Mutating a minibinder against a bacterial isochorismatase family protein

The target is a bacterial protein of the isochorismatase family.

Target sequence: MSRTALLVIDVQNDYFPQGKMALFGAEQALKHINRLEADFIKNAQPIIYIQHSAKQAQATFFEEGTEGAELHAGLQINQDPIIIEKHYPNSFFETNLKQVLDQLKVERLVISGMMTHMCVDATSRAAAELD

Starting binder sequence: QTFEDILRRLQEALAAAERKFRRRNPRRRPPLGPFFRNINRILIVFVAGAPPYDDDDDDDEEYVEFVDRLMDQFIDAVLKEVF

Structure prediction before any mutation:
């Protein structure tokens, strides 16, 4: 009865080679995230993808509507994915993430994604305060 | 061996590798390695990231491969704890 959800934060094209803000180790990180995805799918536990879009015109990266803001094709996204768009580092801020977690009756989070010092850290602090 | 003991051992291995990297590369910051926390039923898997730099340095390759293996072990431990 206990539900665990996997959050996959900001795994988007601009963070990968040829992107506008390529990160060191992005492709290795994707391999690790794919392992998490595979086991959550196998155990029928929810996976929630967080997609960051920059609101400002001519944003440096993750500009709304660009290929760079799209989720990376290497993710194991099924045909009916849960995708939540955010505009700030904290995935709970001005999103329906809390409501989605409540509706799914999620009791434990596994938080993964990019970039550790920004969105992942901000989201994990917010989650600890809510749960 | 408990889940917390496994995490402690892997985090200690990461810290040792970071110290070795810093001794060999005193002016560089090591790539951020895995970071796992168990806070109020939150299991965190961090993915290292920094703005792009010249990353063809041979010294980085050994460190990155070691951290990659540690990350596999962290994920193994997390998945066994959760499932």
């Amino acid at each position: 009865m206990s539900r665990t959800a996997l959050l996959v934060i900001d795994v988007q094209n601009d963070y990968f080679p040829q992107g506008k803000m390529a990160l060191f180790g992005a492709e290795q990180a994707l391999k690790h995230i794919n392992r998490l995805e595979a086991d959550f799918i196998k155990n029928a536990q929810p996976i929630i993808y967080i997609q960051h879009s920059a609101k400002q015109a001519q944003a440096t990266f993750f500009e709304e509507g660009t290929e760079g803001a799209e989720l990376h094709a290497g993710l194991q996204i099924n045909q009916d994915p849960i995708i939540i768009e955010k505009h700030y580092p904290n995935s709970f801020f001005e999103t329906n993430l809390k409501q989605v977690l409540d509706q799914l009756k999620v009791e434990r989070l596994v938080i993964s994604g990019m970039m550790t010092h920004m969105c992942v850290d901000a989201t994990s602090r917010a989650a600890a305060e809510l749960d | 061996q408990t889940f917390e003991d496994i995490l402690r051992r892997l985090q200690e291995a990461l810290a040792a590798a970071e110290r070795k990297f810093r001794r060999r590369n005193p002016r560089r910051r090591p790539p951020l390695g895995p970071f796992f926390r168990n806070i109020n039923r939150i299991l965190i898997v961090f993915v290292a990231g920094a703005p792009p730099y010249d990353d063809d340095d041979d010294d980085d390759e050994e460190y990155v491969e070691f951290v990659d293996r540690l990350m596999d072990q962290f994920i193994d431990a997390v998945l066994k704890e959760v499932f």

All structures and changes in binding described here are computed, and none has been tested by experiment.

(1) The first design makes F35→E + A50→Q in the binder. Strand residue F35 has no stable contact, while loop residue A50 grazes target A22, L23 and F24. Predicted binding is stronger, and this design becomes the baseline, from which the next is made. E35 rests against target T116, and Q50 forms a main-chain hydrogen bond with F24. A better seated loop may contribute, though the two mutations cannot be separated.

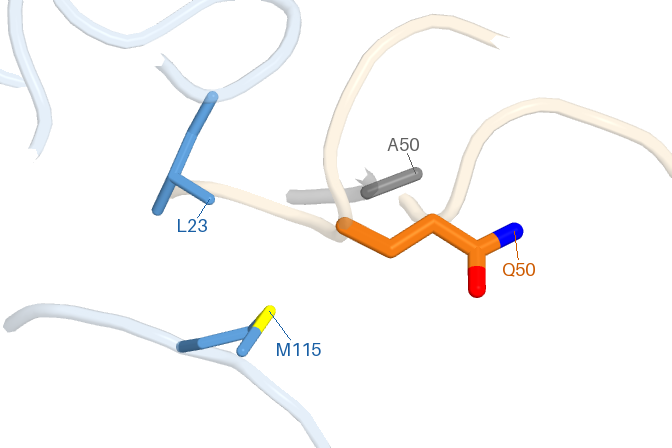
A50→Q near target L23 and M115, with the old side chain gray, the new one orange and target residues blue. The close-ups each come from a single predicted structure, whose polar contacts are dashed; the description keeps to bonds found in a majority of the models.

(2) I42→V + L43→I alters the binder's second strand, where I42 touches target I111, A127 and A128, and L43 contacts V110 and pairs its backbone with L109 and I111. The pair strengthens predicted binding and is kept. The pairing persists, and binder N40 gains a hydrogen bond to the target's A128 backbone. Side-chain contacts do not expand, so the benefit may reflect isoleucine's greater preference for strands.

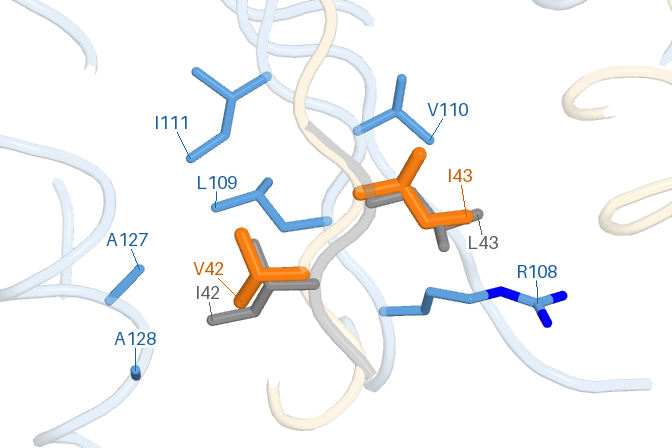
I42→V + L43→I beside target R108 to I111, A127 and A128.

(3) In A48→M + L79→D + E81→D, loop residue A48 starts against target L23 and M114, with a backbone hydrogen bond to T116. On the second helix, L79 covers target L36 and D39, and E81 skims R108. Predicted binding is much weaker, so the baseline stands. M48 shifts to target A29, D81 makes no lasting contact, and D79 bridges to K42 but lies near the like-charged D39. Repulsion and a displaced loop are both plausible causes.

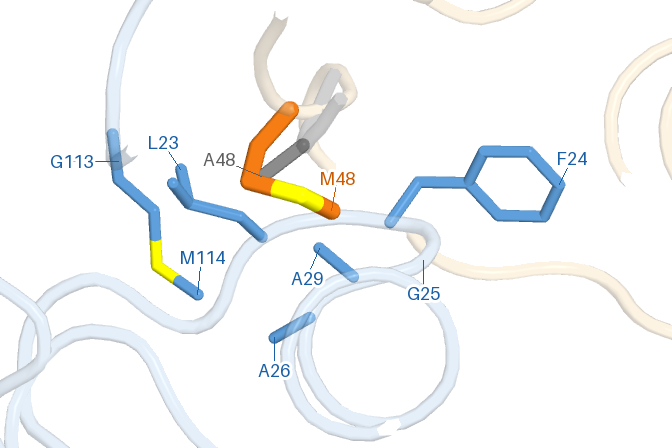
A48→M among target L23, F24, A29 and M114.

(4) G33→E + V47→E places acids in two binder loops. G33 hydrogen-bonds through its backbone to target T116, and V47 lies against A29 and H32. With stronger predicted binding, this becomes the baseline. E33 only brushes target H117, whereas E47 hydrogen-bonds to Q28 and H32. Reaching these polar groups, which a valine side chain cannot bond to, is the likelier benefit.

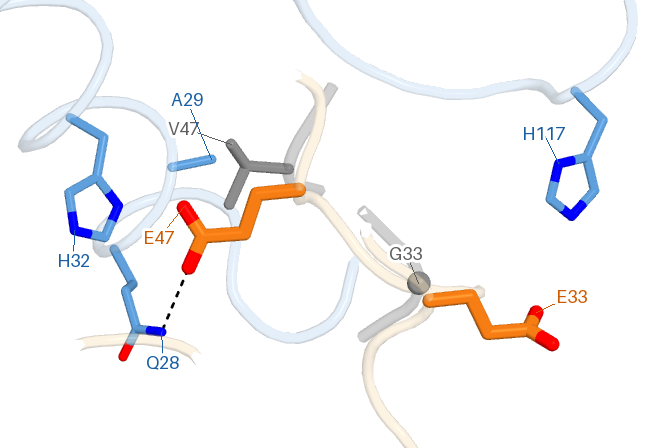
G33→E + V47→E with target Q28, A29, H32 and H117.

(5) L32→H + V67→N replaces a loop leucine resting on target F24 and a helical valine that grazes Q28. Predicted binding becomes much weaker, and both mutations are dropped. Neither new side chain holds a contact, and binder V45 and F46 lose some of theirs. The target's aromatic ring probably favors a nonpolar neighbor, and asparagine may also unsettle the helix.

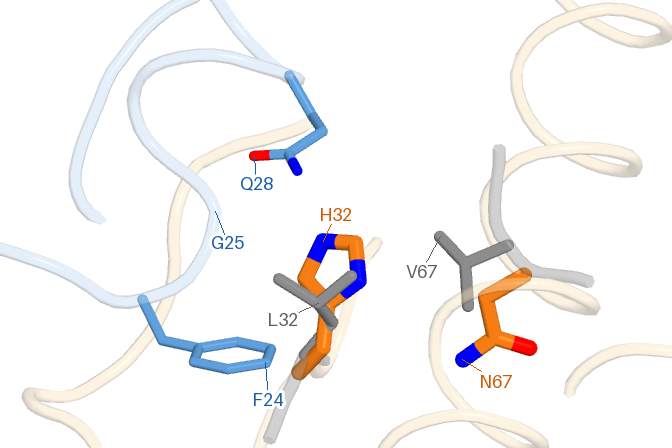
L32→H + V67→N near target F24, G25 and Q28.

(6) Next comes R29→H + V45→W + L79→Y. R29 brushes target H117, V45 touches L36 while hydrogen-bonding to I111 and S112, and L79 meets L36 and D39. The baseline stays, because predicted binding is weaker. H29 is disengaged, Y79 retains only target D39, and W45 spreads across H32, I33, L36 and S112. Binder E47 loses its bond to target Q28, suggesting that the bulky rings disturb the surrounding fit.

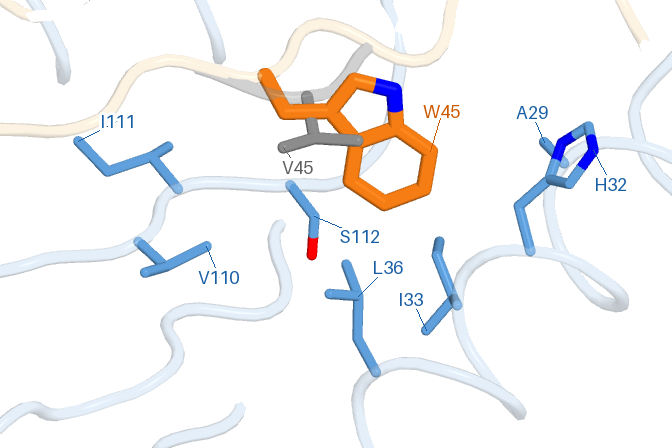
V45→W among target H32, I33, L36 and S112.

(7) V45→I + F46→T + P52→N revisits that strand. V45 has the contacts just described, F46 lies against target G113, M114, M115 and V120, and P52 has no stable partner. Predicted binding comes out stronger, and all three are carried forward. I45 keeps the backbone bonds, N52 grazes target A22, and T46 touches S112 and V120 while hydrogen-bonding to T116. A small, hydroxyl-bearing side chain may suit this partly polar site.

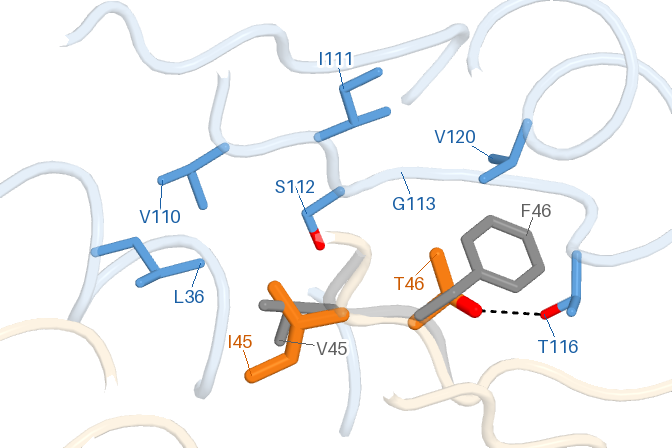
V45→I + F46→T beside target I111, S112, T116 and V120.

(8) In R41→D + F83→N, R41 leans on target R108 and pairs with the L109 backbone, while terminal F83 contacts D39, F40, N43 and Q45. Predicted binding is essentially unchanged, and neither mutation is kept. D41 preserves the contacts despite its reversed charge, and N83 hydrogen-bonds to target N43. Position 41 appears to work mainly through its backbone.

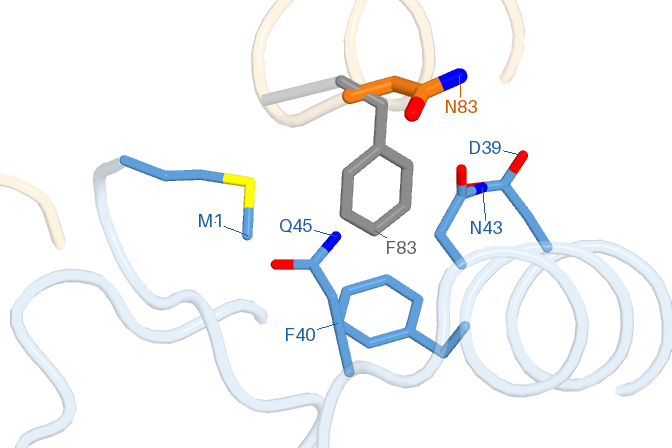
F83→N near target D39, F40, N43 and Q45.

(9) K20→R + R41→D combines the same reversal, beside target R108 and L109, with a mutation at a first-helix position that has no stable contact. The baseline remains, with no appreciable change in predicted binding. R20 stays unengaged and D41 keeps its partners. Binder N52 gains a backbone bond to target A22, perhaps offsetting contacts lost at T116.

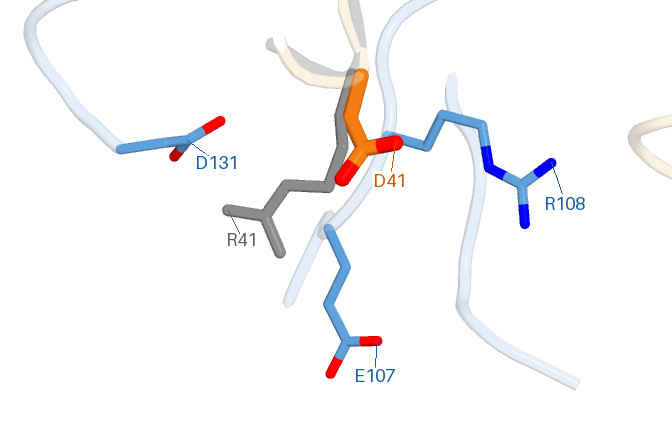
R41→D near target E107, R108 and D131.

(10) E33→V + D68→N removes two acids. E33 contacts target T116 and H117, while helical D68 touches Q28, hydrogen-bonds to H32 and forms a salt bridge with K31. Predicted binding stays about level, and the pair is set aside. V33 disengages, and N68 lies against target Q28 and H32 without the polar bonds. These bonds seem dispensable, possibly because water competes for them.

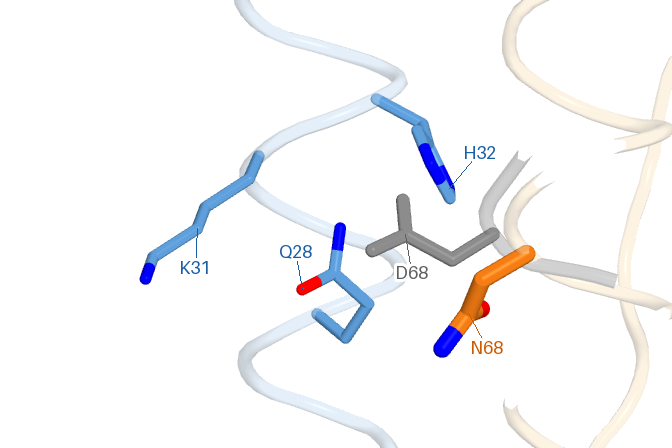
D68→N beside target Q28, K31 and H32.

(11) I45→V + F83→N changes the strand residue bonded to target I111 and S112, and the terminal ring beside D39, F40, N43 and Q45. The effect on predicted binding is negligible, so the baseline holds. V45 keeps the backbone bonds, and N83 hydrogen-bonds to target D39, N43 and Q45. Polar contacts can apparently stand in for the ring.

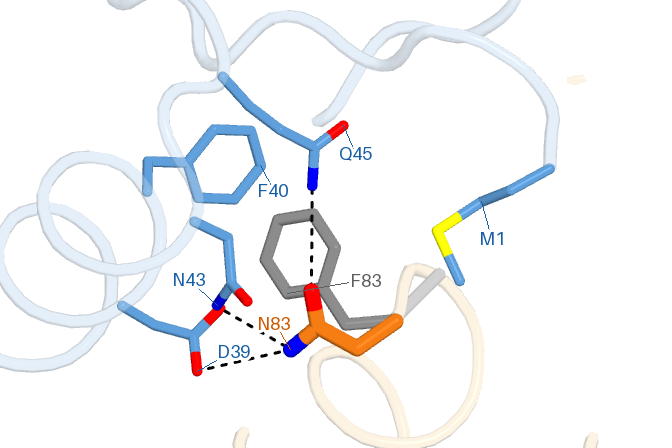
F83→N with target D39, F40, N43 and Q45.

(12) N52→H + D76→E replaces a residue skimming target A22 and an aspartate salt-bridged to R35. Predicted binding is much the same, and the baseline is retained. H52 brushes target M21 and A22, while E76 keeps only slight contact with R35. That bridge probably contributes little.

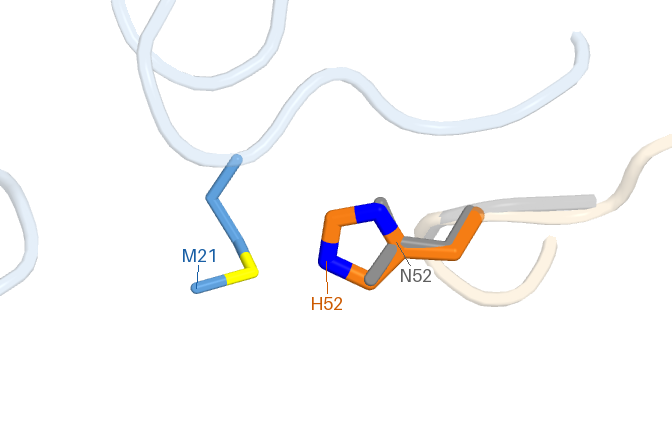
N52→H near target M21.

(13) D56→V + D60→V + F83→N replaces two aspartates lacking stable contacts, along with the ring at target D39, F40, N43 and Q45. Stronger predicted binding makes this the new baseline. Both valines settle against target F24, and N83 hydrogen-bonds to D39. Since F83→N has appeared in two neutral designs, added nonpolar cover for F24 is the likelier explanation.

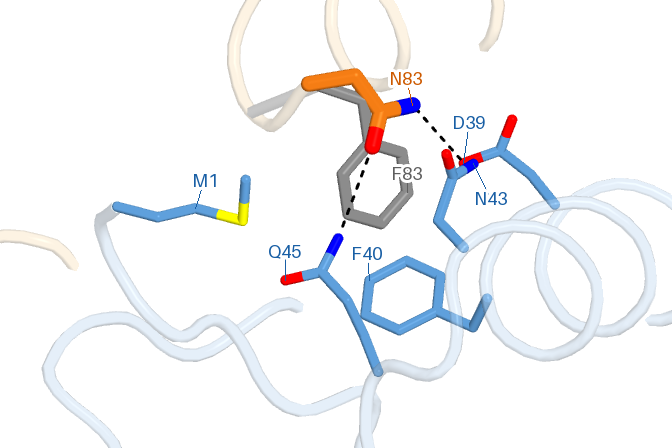
F83→N alongside target D39, F40, N43 and Q45.

(14) In L32→M + V82→D, L32 starts on target F24, and V82 on T4 and R108. This design is discarded, as predicted binding is weaker. M32 still reaches target F24 and D82 forms a salt bridge with R108, but binder V78 and L79 lose touch with target V110 and L36. The new charge may loosen the helix's nonpolar contacts.

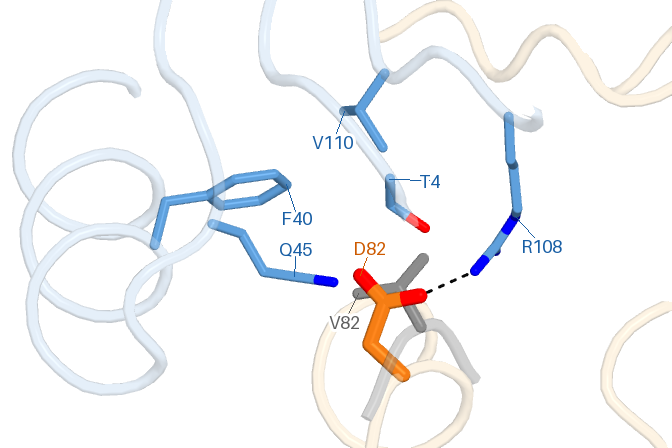
V82→D among target T4, F40, R108 and V110.

(15) I45→L + I75→V swaps aliphatic residues. I45 bonds to target I111 and S112, and I75 lies along H32, R35 and L36. Predicted binding holds steady, leaving the baseline in place. L45 gains contact with target L36 as V75 gives it up, so the mutations may compensate for each other.

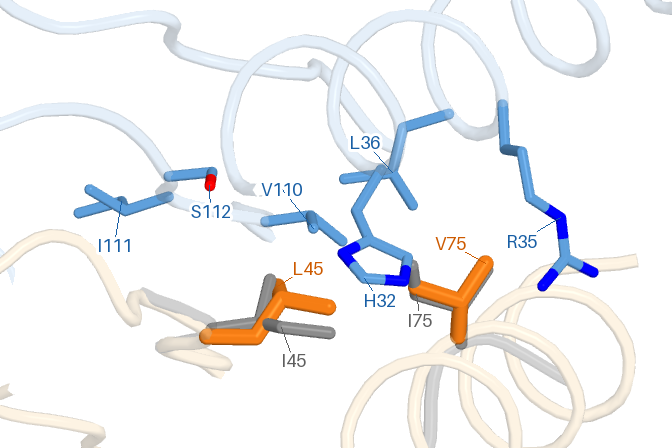
I45→L + I75→V around target H32, R35, L36 and I111.

(16) I45→R + D68→A + D72→N affects the strand at target I111 and S112, D68's contacts with Q28, K31 and H32, and D72's bonds to H32 and R35. Predicted binding is far weaker, and the baseline is unchanged. R45 lies against target L36, A68 only grazes Q28 and H32, and N72 hydrogen-bonds to R35 without a salt bridge. A charge in nonpolar surroundings is probably costly, and losing both acids may add to the cost.

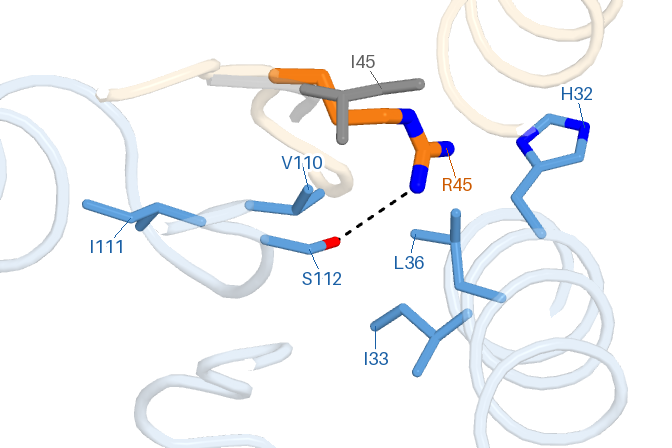
I45→R among target H32, I33, L36 and S112.

(17) R41→Y + A48→P + N52→H alters residues touching, respectively, target R108 and L109, L23 and M114, and A22. Predicted binding weakens, and none is adopted. Y41 keeps its partners, P48 adds target A29, and H52 brushes M21 and A22. The contacts offer no clear explanation, although proline may constrain the loop unfavorably.

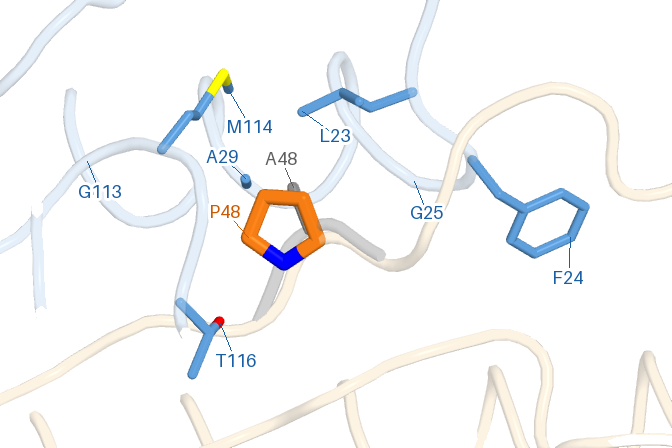
A48→P near target L23, A29 and M114.

(18) In R41→K + I44→V + D72→Y, R41 adjoins target R108 and L109, I44 rests on S124, and D72 bonds to H32 and R35. The result is weaker predicted binding, so the baseline stays. K41 preserves its contacts, but V44 only skims target I111, V120 and S124, and Y72 lies against R35 without polar bonds. Either loss could be responsible.

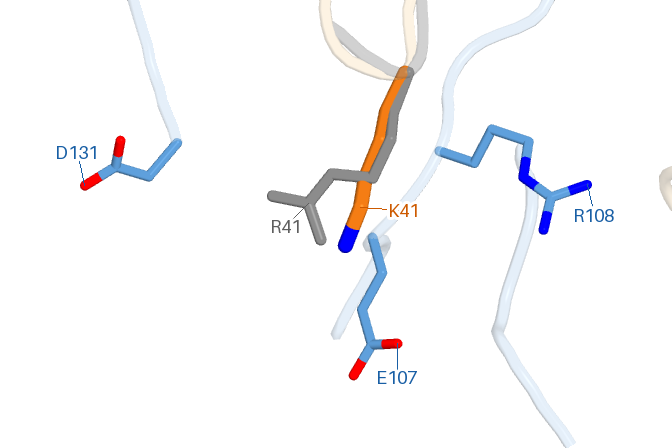
R41→K beside target E107, R108 and D131.

(19) P31→Y + V78→F puts aromatic rings where a loop proline meets target F24 and a helical valine meets V110. Binding is predicted to be weaker, and the pair is not kept. Both contacts persist and F78 adds target L36, but binder V42 loses A128 and I45 its bond to S112. The extra bulk may nudge the strand out of place.

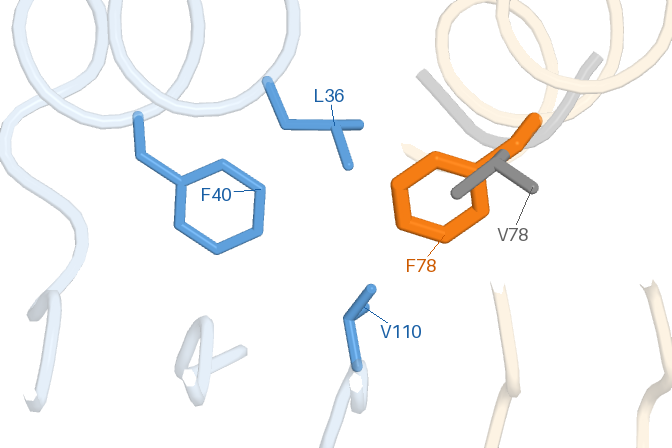
V78→F among target L36, F40 and V110.

Design 13 is the best overall, with a confidently modelled interface and much stronger predicted binding than the start. It carries G33→E + F35→E + I42→V + L43→I + V45→I + F46→T + V47→E + A50→Q + P52→N + D56→V + D60→V + F83→N.

Final binder sequence: QTFEDILRRLQEALAAAERKFRRRNPRRRPPLEPEFRNINRVIIITEAGQPNYDDVDDDVEEYVEFVDRLMDQFIDAVLKEVN

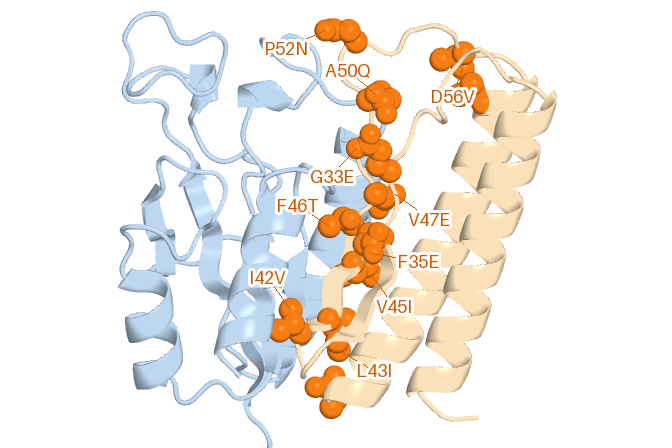
The final complex, with the target pale blue, the binder pale orange and side chains that differ from the start as orange spheres.

The predictions favor a binder strand, positions 41 to 46, paired with target L109 and I111. It carries valine or isoleucine at 42 to 44, a medium aliphatic residue at 45, and threonine at 46 near target T116. The following loop does best with glutamate at 47, reaching target Q28 and H32, alanine at 48, and backbone bonds from 49 and 50 to F24. That target ring is best surrounded by nonpolar side chains at binder 31, 32, 56, 60 and 64. The second helix favors aliphatic residues at 75, 78, 79 and 82, along the target surface around L36 and V110, and retains aspartate at 72 for R35. Binder positions 41, 52 and 83 appear more tolerant.

The predictions discourage charges at binder 45, 79 and 82, large rings at 45, 78 and 79, histidine at 32, and methionine or proline at 48. Each was tried only alongside other mutations, so these cautions are inferences.